# Side-chain changes in a minibinder against a DUF86 protein

A protein surface that mixes hydrocarbon with charge poses a chemical problem: a binder must cover the nonpolar groups without stripping polar ones of water and leaving them unpaired. The target here, a DUF86 domain-containing protein from Microbacteriaceae, presents such a surface, with leucines and alanines lying among acidic and basic residues.

Target sequence: MISSPDRAERWLADLDAALTASAELVSRGREAFDGDPALPLAFEALANRVGDLSKRLVAYDGQRFHEVEFSLAAKNRDFVVHHYDRLDRETLWQTVTRSFPLLHSLVQRHRVAP

Starting binder, 83 residues long: DDDDDDDDDDERLRRILRQILHQHTDRLQEIQRYKRELRNRRGDDALSRALFEILSEFEQFIRERMREILRELDEVEERLRRQ

A model of the two together, with the target as the first chain:
């Protein structure tokens, strides 16, 4: 028997995985971020994936996923894609160290109480 | 009024889509460069593998976006031809 909530559960699981990967990379510290050019690029990739998944959740059920952190993550991805701007290094670092943990807590709450 | 606005919008959209396509091409080249560097690393295999996988997913995403942009560009160019 197939249920319609499968999509949201899958996207929440993917979002949790991306945010977990980001936290692990963040734990290596600012010095690693400054010294390995692959890390800023990986964080940009994760921010894009997080924003894309957040956009899908909001579009799927905006009443359920109404917290501003989802919409902000989605807006950051749209800004990068549609305005040709890359996030500068400091903005990227603030995003992954400050915004992502708040979103991660929300995602985990949504996974426990769907 | 209507005709002028519509043509200007499509010409602007074409320019924007071409700029985005160029940026994605540059980003793919950057990703490919760092993926090669990560394969050559030996000191932190777990981290290098995680970064390589993250960049591989980013590469796939960008290629899908480029296909969508190419479709949108085709539609805009068709509209401009029909004028």
């Amino acid at each position: 028997m197939i249920s319609s909530p499968d999509r949201a559960e899958r996207w929440l699981a993917d979002l949790d995985a991306a945010l977990t990967a980001s936290a692990e990379l963040v734990s290596r510290g600012r010095e690693a971020f400054d010294g390995d050019p692959a890390l800023p690029l990986a964080f940009e990739a994760l921010a894009n994936r997080v924003g894309d998944l957040s956009k899908r959740l909001v579009a799927y059920d905006g009443q359920r996923f109404h917290e501003v952190e989802f919409s902000l993550a989605a807006k950051n991805r749209d800004f990068v894609v549609h305005h040709y701007d890359r996030l500068d290094r400091e903005t990227l670092w603030q995003t992954v160290t400050r915004s992502f943990p708040l979103l991660h807590s929300l995602v985990q709450r949504h996974r426990v109480a769907p | 009024d209507d005709d002028d606005d519509d043509d200007d919008d499509d010409e602007r959209l074409r320019r924007i889509l071409r700029q985005i396509l160029h940026q994605h091409t540059d980003r793919l080249q950057e990703i490919q460069r760092y993926k090669r560097e990560l394969r050559n690393r030996r000191g932190d295999d777990a981290l290098s593998r995680a970064l390589f996988e993250i960049l591989s997913e980013f590469e796939q995403f960008i290629r899908e976006r480029m296909r969508e942009i190419l479709r949108e560009l085709d539609e805009v160019e068709e509209r401009l031809r029909r004028q």

Every structure and binding outcome below comes from prediction, and none from measurement. The binder meets the target with two helices and their connecting loop. Each candidate is compared with the baseline, the best design so far, and changes always refer to binder positions.

## I20M, R27A and E57Q

Together, I20M, R27A and E57Q leave the ranking about level. Ala27, in the first helix, gives up arginine's salt bridge to target Glu44 but also removes a positive charge near target Arg86, effects that may offset each other. Positions 20 and 57 only graze the target, before and after. The starting design remains the baseline.

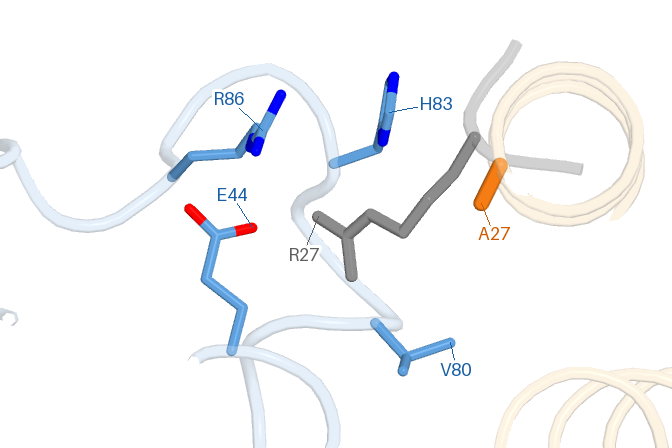
R27A with target Glu44, Val80, His83 and Arg86, showing the old side chain in gray, the new in orange and target residues in blue. Throughout, dashed lines are the polar contacts of just the one model drawn; a bond that most other predictions lack is treated as absent in the text.

## E72F

E72F is predicted to weaken binding greatly and is discarded. Glu72, in the second helix, has no stable contact with the target, yet with phenylalanine there the complex cannot be modelled confidently. The contacts do not explain this.

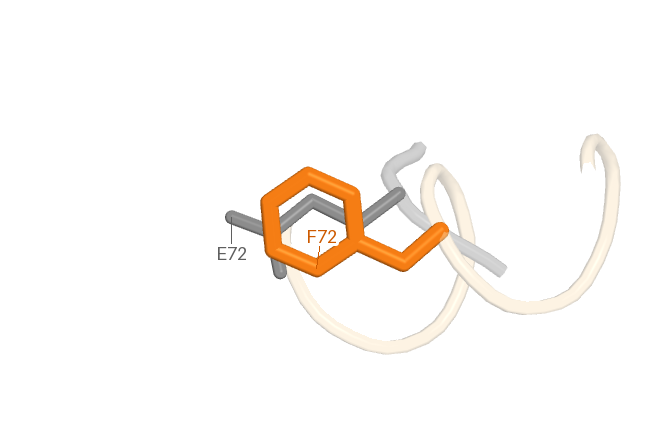
E72F, with no target residue near enough to draw.

## Q19L, E30D and E57D

The combination of Q19L, E30D and E57D performs much like the baseline in silico and is not kept. The shorter Asp30 loses glutamate's salt bridge to target Arg86 and only brushes target Leu41, while a new bridge joins binder Arg65 to target Asp78. Neither Leu19 nor Asp57 makes steady contact.

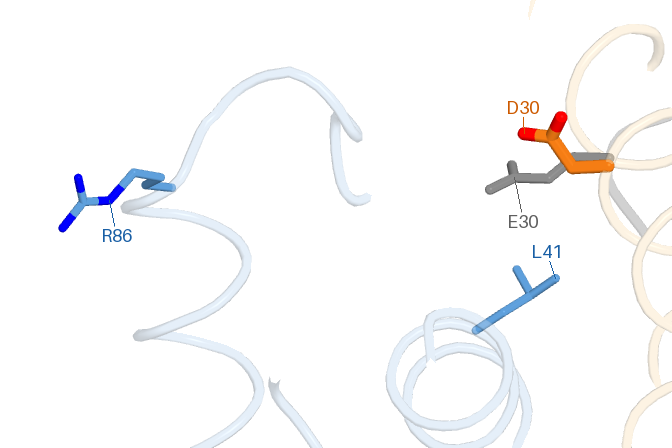
E30D with target Leu41 and Arg86.

## F58Y

F58Y is predicted to bind more tightly and becomes the baseline. Phe58, in the second helix, lies against target Leu41, Glu44, Ala45 and Asn48. Tyrosine retains all but the Leu41 contact and adds hydrogen bonds to Glu44 and Asn48. Its hydroxyl probably satisfies polar groups that phenylalanine could only cover. Elsewhere, binder Leu38 settles against target Ala38, and binder Glu30 loses its bridge to target Arg86.

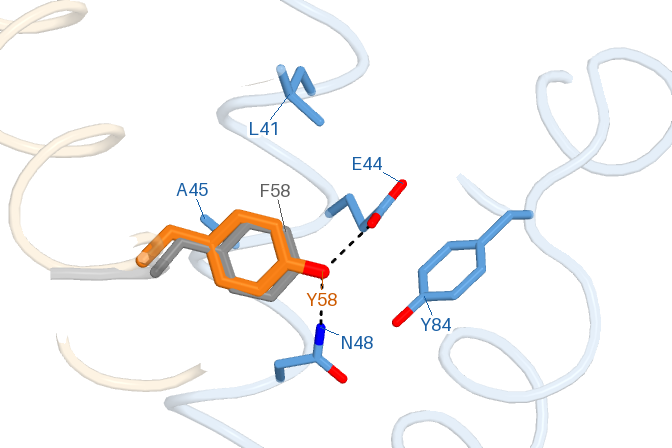
F58Y with target Leu41, Glu44, Ala45, Asn48 and Tyr84.

## L38F

With L38F, the candidate ranks far lower and is dropped. Leucine at this first-helix position rests on target Ala38, whereas phenylalanine scarcely reaches it. A rigid ring may fit poorly here, and a new salt bridge from binder Glu57 to target Arg49 does not compensate.

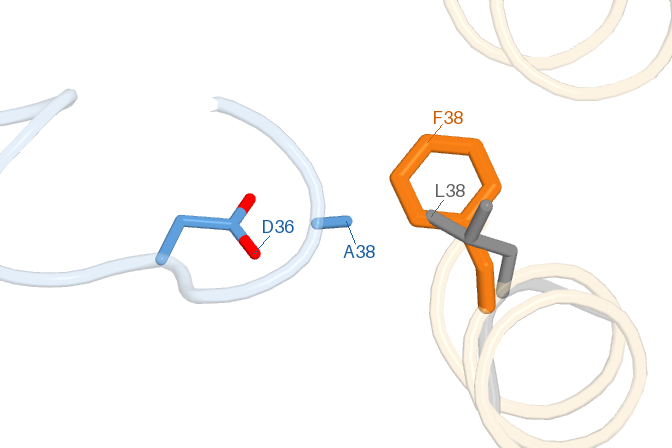
L38F with target Asp36 and Ala38.

## L51A, I54F and L55D

L51A, I54F and L55D together are expected to hurt severely, so the baseline stands. The original second-helix residues cover a nonpolar patch on the target: Leu51 meets Leu25 and Leu39, Ile54 meets Ala42 and Leu46, and Leu55 meets Leu41 and Ala42. The candidate has no reliable binding arrangement. Lost packing, added bulk and a buried charge are all plausible causes, but cannot be separated.

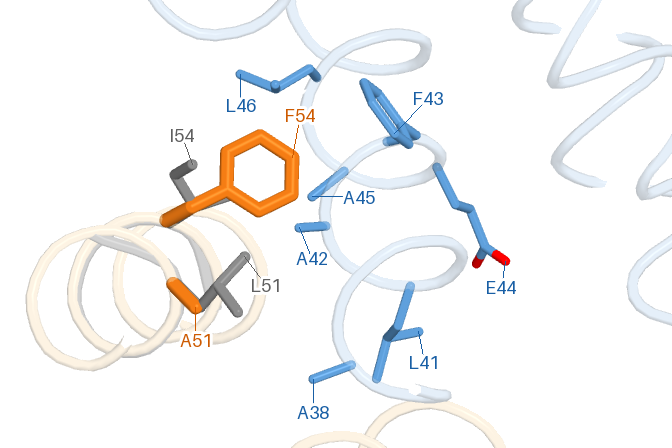
I54F and L51A laid onto the earlier design's pose, with target residues including Ala38, Leu41, Ala42 and Leu46.

## L47W

L47W underperforms in silico and is set aside. Leu47, early in the second helix, leans on target Arg28. Tryptophan also reaches target Leu25 and Leu39, but binder Leu51 loses its own contact with Leu39. The large indole may be displacing a neighbor's packing as it adds its own.

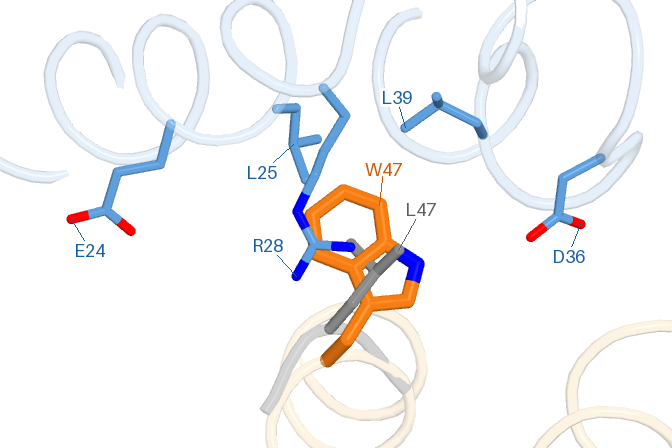
L47W with target Glu24, Leu25, Arg28, Asp36 and Leu39.

## R27P

R27P is predicted to bind more weakly and is not adopted. In this baseline, Arg27 touches target Leu41 and Tyr84 and pairs with target Glu44; proline keeps only the Tyr84 contact. Since the alanine-containing candidate tolerated losing that salt bridge, the likelier cause is proline's disruption of helical backbone hydrogen bonding.

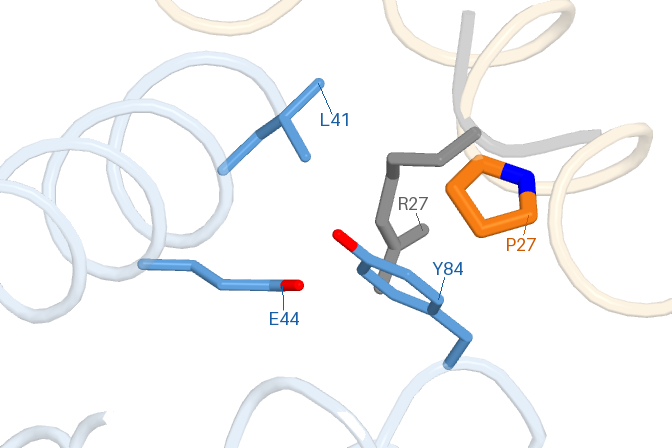
R27P with target Leu41, Glu44 and Tyr84.

## L47Q

L47Q makes little predicted difference, and leucine stays. Glutamine still lies along target Arg28 and adds a backbone hydrogen bond to it, suggesting that this position need not be strictly hydrophobic.

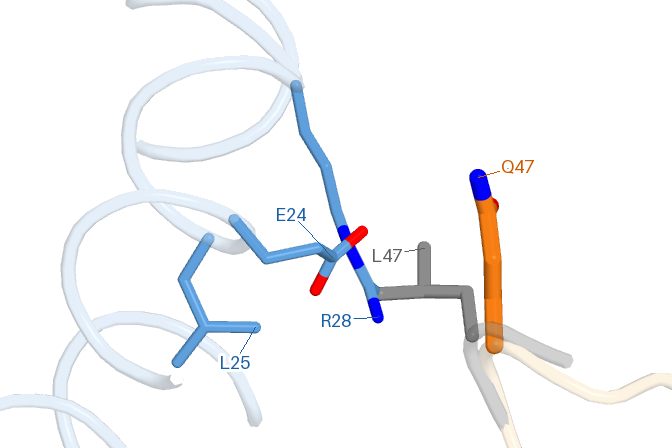
L47Q with target Glu24, Leu25 and Arg28.

## R27E, L38Y and L55I

The candidate carrying R27E, L38Y and L55I ranks lower and is rejected. Glu27 bridges to target Arg86 and hydrogen-bonds to target Tyr84, but sits near the like charge of target Glu44. Tyr38 loses hold of target Ala38, and Ile55 keeps target Ala42 but not Leu41. The binder shifts, breaking the bridge from its Arg41 to target Asp36. No single change can be blamed.

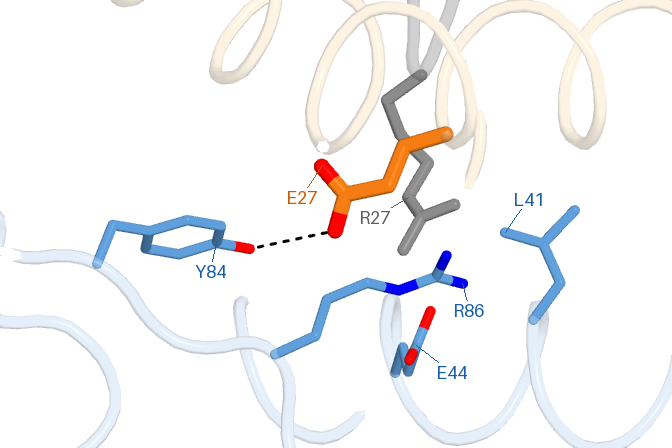
R27E with target Leu41, Glu44, Tyr84 and Arg86.

## R27Y, L47N and L51R

Combining R27Y, L47N and L51R is predicted to weaken binding sharply, and none is retained. No dependable complex emerges, so the new contacts are unknown. Arginine at 51 would bring charge to where leucine covers target Leu25 and Leu39, a plausible liability, although the other changes may contribute.

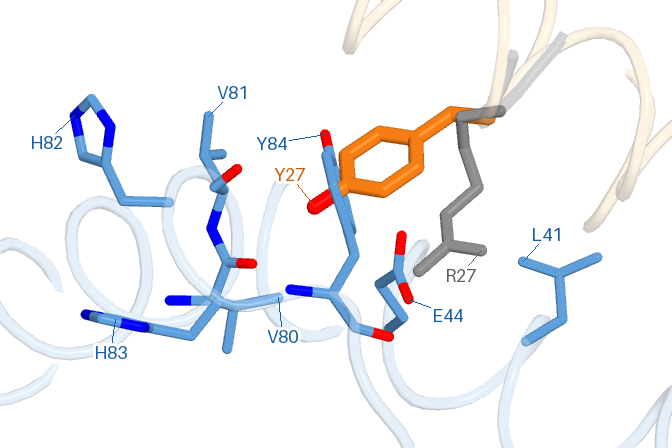
R27Y laid onto the earlier design's pose, with target residues including Leu41, Glu44 and Tyr84.

## L55N

On its own, L55N is expected to hurt greatly, and the baseline is unchanged. Leucine spans target Leu41 and Ala42; asparagine touches only Leu41. An amide against this hydrocarbon surface probably sheds water without gaining hydrogen bonds, a reading consistent with the fate of the Asp55 candidate.

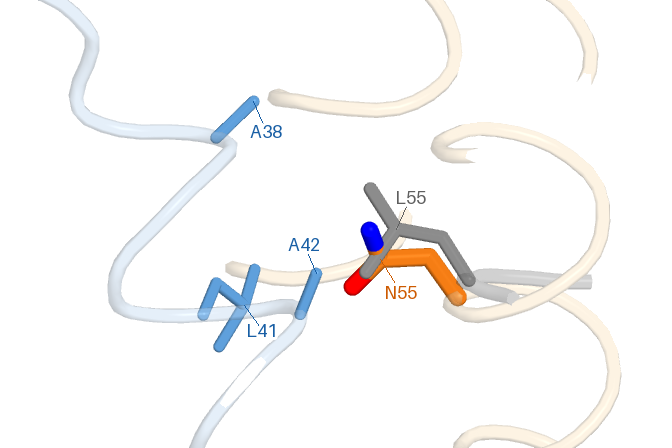
L55N with target Ala38, Leu41 and Ala42.

## R27L

R27L outperforms the baseline in silico and replaces it. Leucine forfeits the salt bridge to target Glu44 and only grazes that residue, Leu41 and Arg86. Meanwhile, binder Glu30 regains its bridge to target Arg86, and binder Gln23 packs against target Tyr84. A neutral, helix-friendly residue between opposite charges may let its neighbors settle better, although the alanine-containing candidate shows that neutrality does not guarantee a gain.

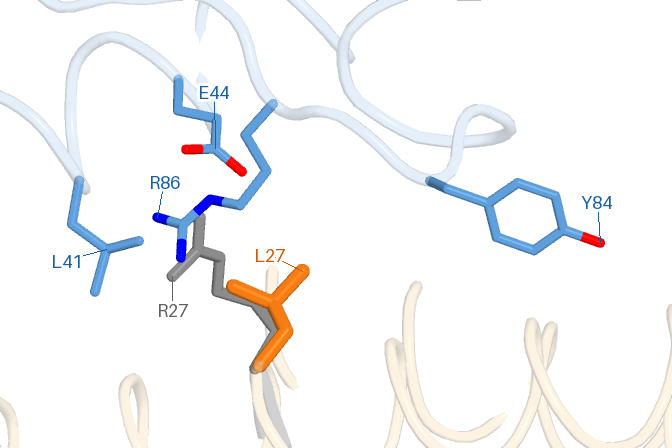
R27L with target Leu41, Glu44, Tyr84 and Arg86.

## Q23D

For Q23D, predicted binding is essentially unchanged, and glutamine is kept. Gln23 hydrogen-bonds to the backbone of target Tyr84 and rests against that residue, whereas aspartate makes only glancing contact. These interactions appear dispensable, though new packing of binder Glu30 on target Leu41 may offset their loss.

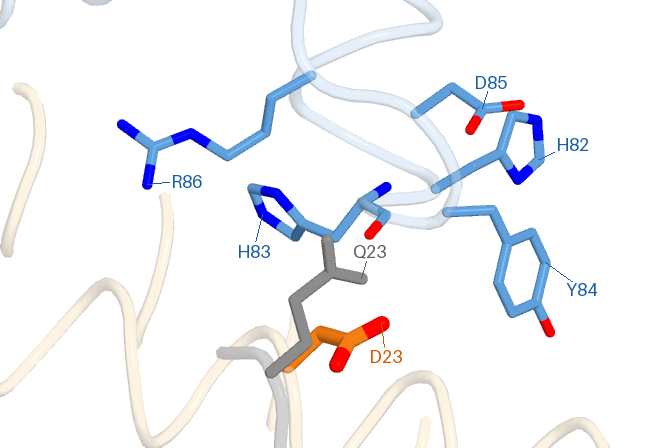
Q23D with target His82, His83, Tyr84, Asp85 and Arg86.

## Y34T, L47Y and R65D

Y34T, L47Y and R65D jointly are predicted to strengthen binding, and all enter the baseline. Thr34 keeps contact with target Leu41 and trades target Pro37 for Ala38, which binder Leu51 now also reaches. Tyr47 retains target Arg28, adds Leu25 and hydrogen-bonds to Asp36, a bond tryptophan did not make. Position 65 goes from brushing target His82 to no stable contact. Tyrosine's ring and hydroxyl seem suited to this mixed surface, but the gain belongs to the set.

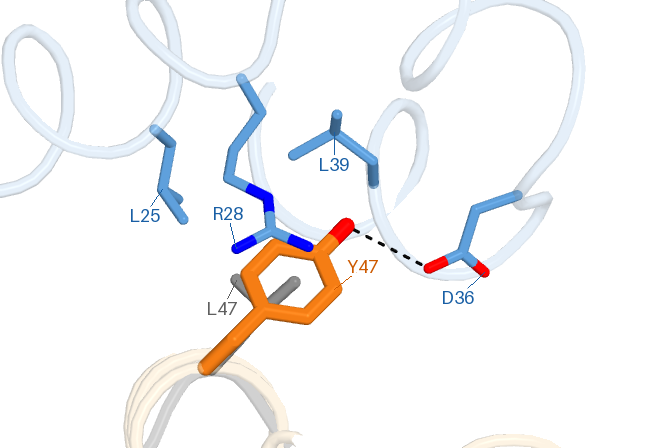
L47Y with target Leu25, Arg28, Asp36 and Leu39.

## Q19R

Q19R neither helps nor hurts appreciably in silico and is not carried forward. Glutamine makes no lasting contact, while arginine lies against target Tyr84 and hydrogen-bonds to it. Ordering a long, flexible side chain may cost as much as these contacts return.

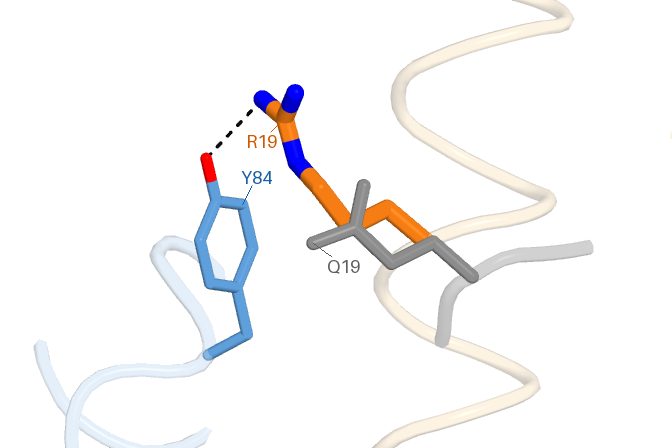
Q19R with target Tyr84.

## Q23M

With Q23M, the ranking again holds steady, as does the baseline. Methionine preserves the contact with target Tyr84 and extends to Asp85. Together with the aspartate result, this suggests a permissive position.

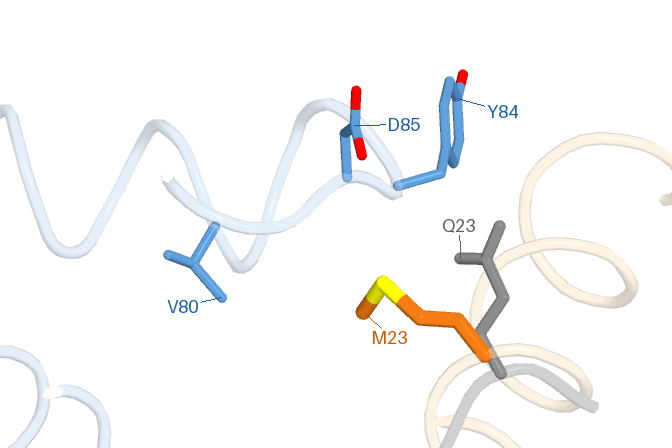
Q23M with target Val80, Tyr84 and Asp85.

## D44N

D44N ranks alongside the baseline and is not adopted. Asp44, in the binder's loop, forms a salt bridge with target Arg28 that asparagine loses. The pair probably contributes little, perhaps because water competes for both charges.

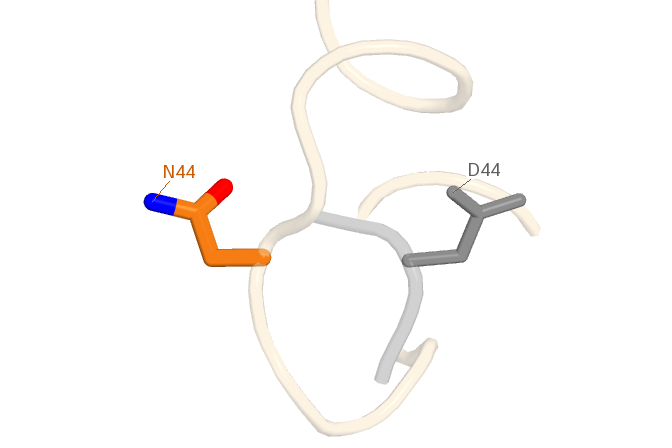
D44N, with the old binder laid onto the new pose and no target residue near enough to draw.

## What the predictions favor

The best design carries R27L, Y34T, L47Y, F58Y and R65D. It ranks far higher than the start, and its interface is modelled with confidence.

Final sequence: DDDDDDDDDDERLRRILRQILHQHTDLLQEIQRTKRELRNRRGDDAYSRALFEILSEYEQFIREDMREILRELDEVEERLRRQ

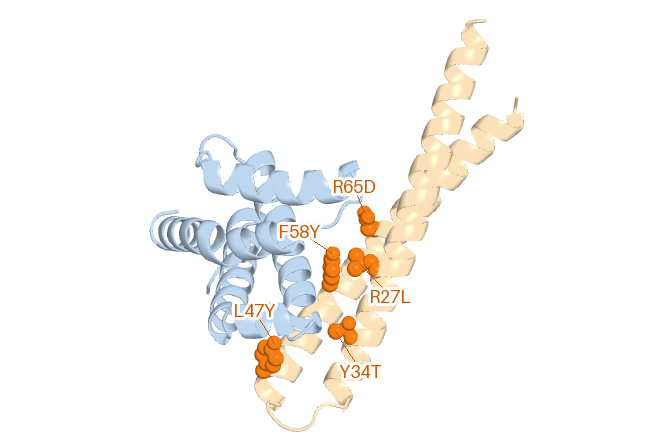
The whole final complex, with the target in pale blue, the binder in pale orange and side chains that differ from the start as orange spheres.

The predictions favor an aliphatic center. Binder Leu51, Ile54 and Leu55 cover target Leu25, Ala38, Leu41, Ala42 and Leu46, supported by binder Leu38 and Thr34. The clearest single-change evidence is for leucine at 38 and 55.

Where the surface turns polar, they favor rings that can hydrogen-bond: binder Tyr58 against target Glu44 and Asn48 and, less certainly, binder Tyr47 near target Arg28 and Asp36. At binder position 27, between target Glu44 and Arg86, leucine is preferred to arginine. Binder Glu30, Arg41 and Asp44 form salt bridges, although candidates lacking the first or last hold their rank. Extra contacts from binder positions 19 and 23 around target Tyr84 bring no predicted gain.

The choices to avoid are polar or charged groups in the aliphatic center, aromatic rings at 38, tryptophan at 47, proline at 27 and, for reasons the contacts leave open, phenylalanine at 72.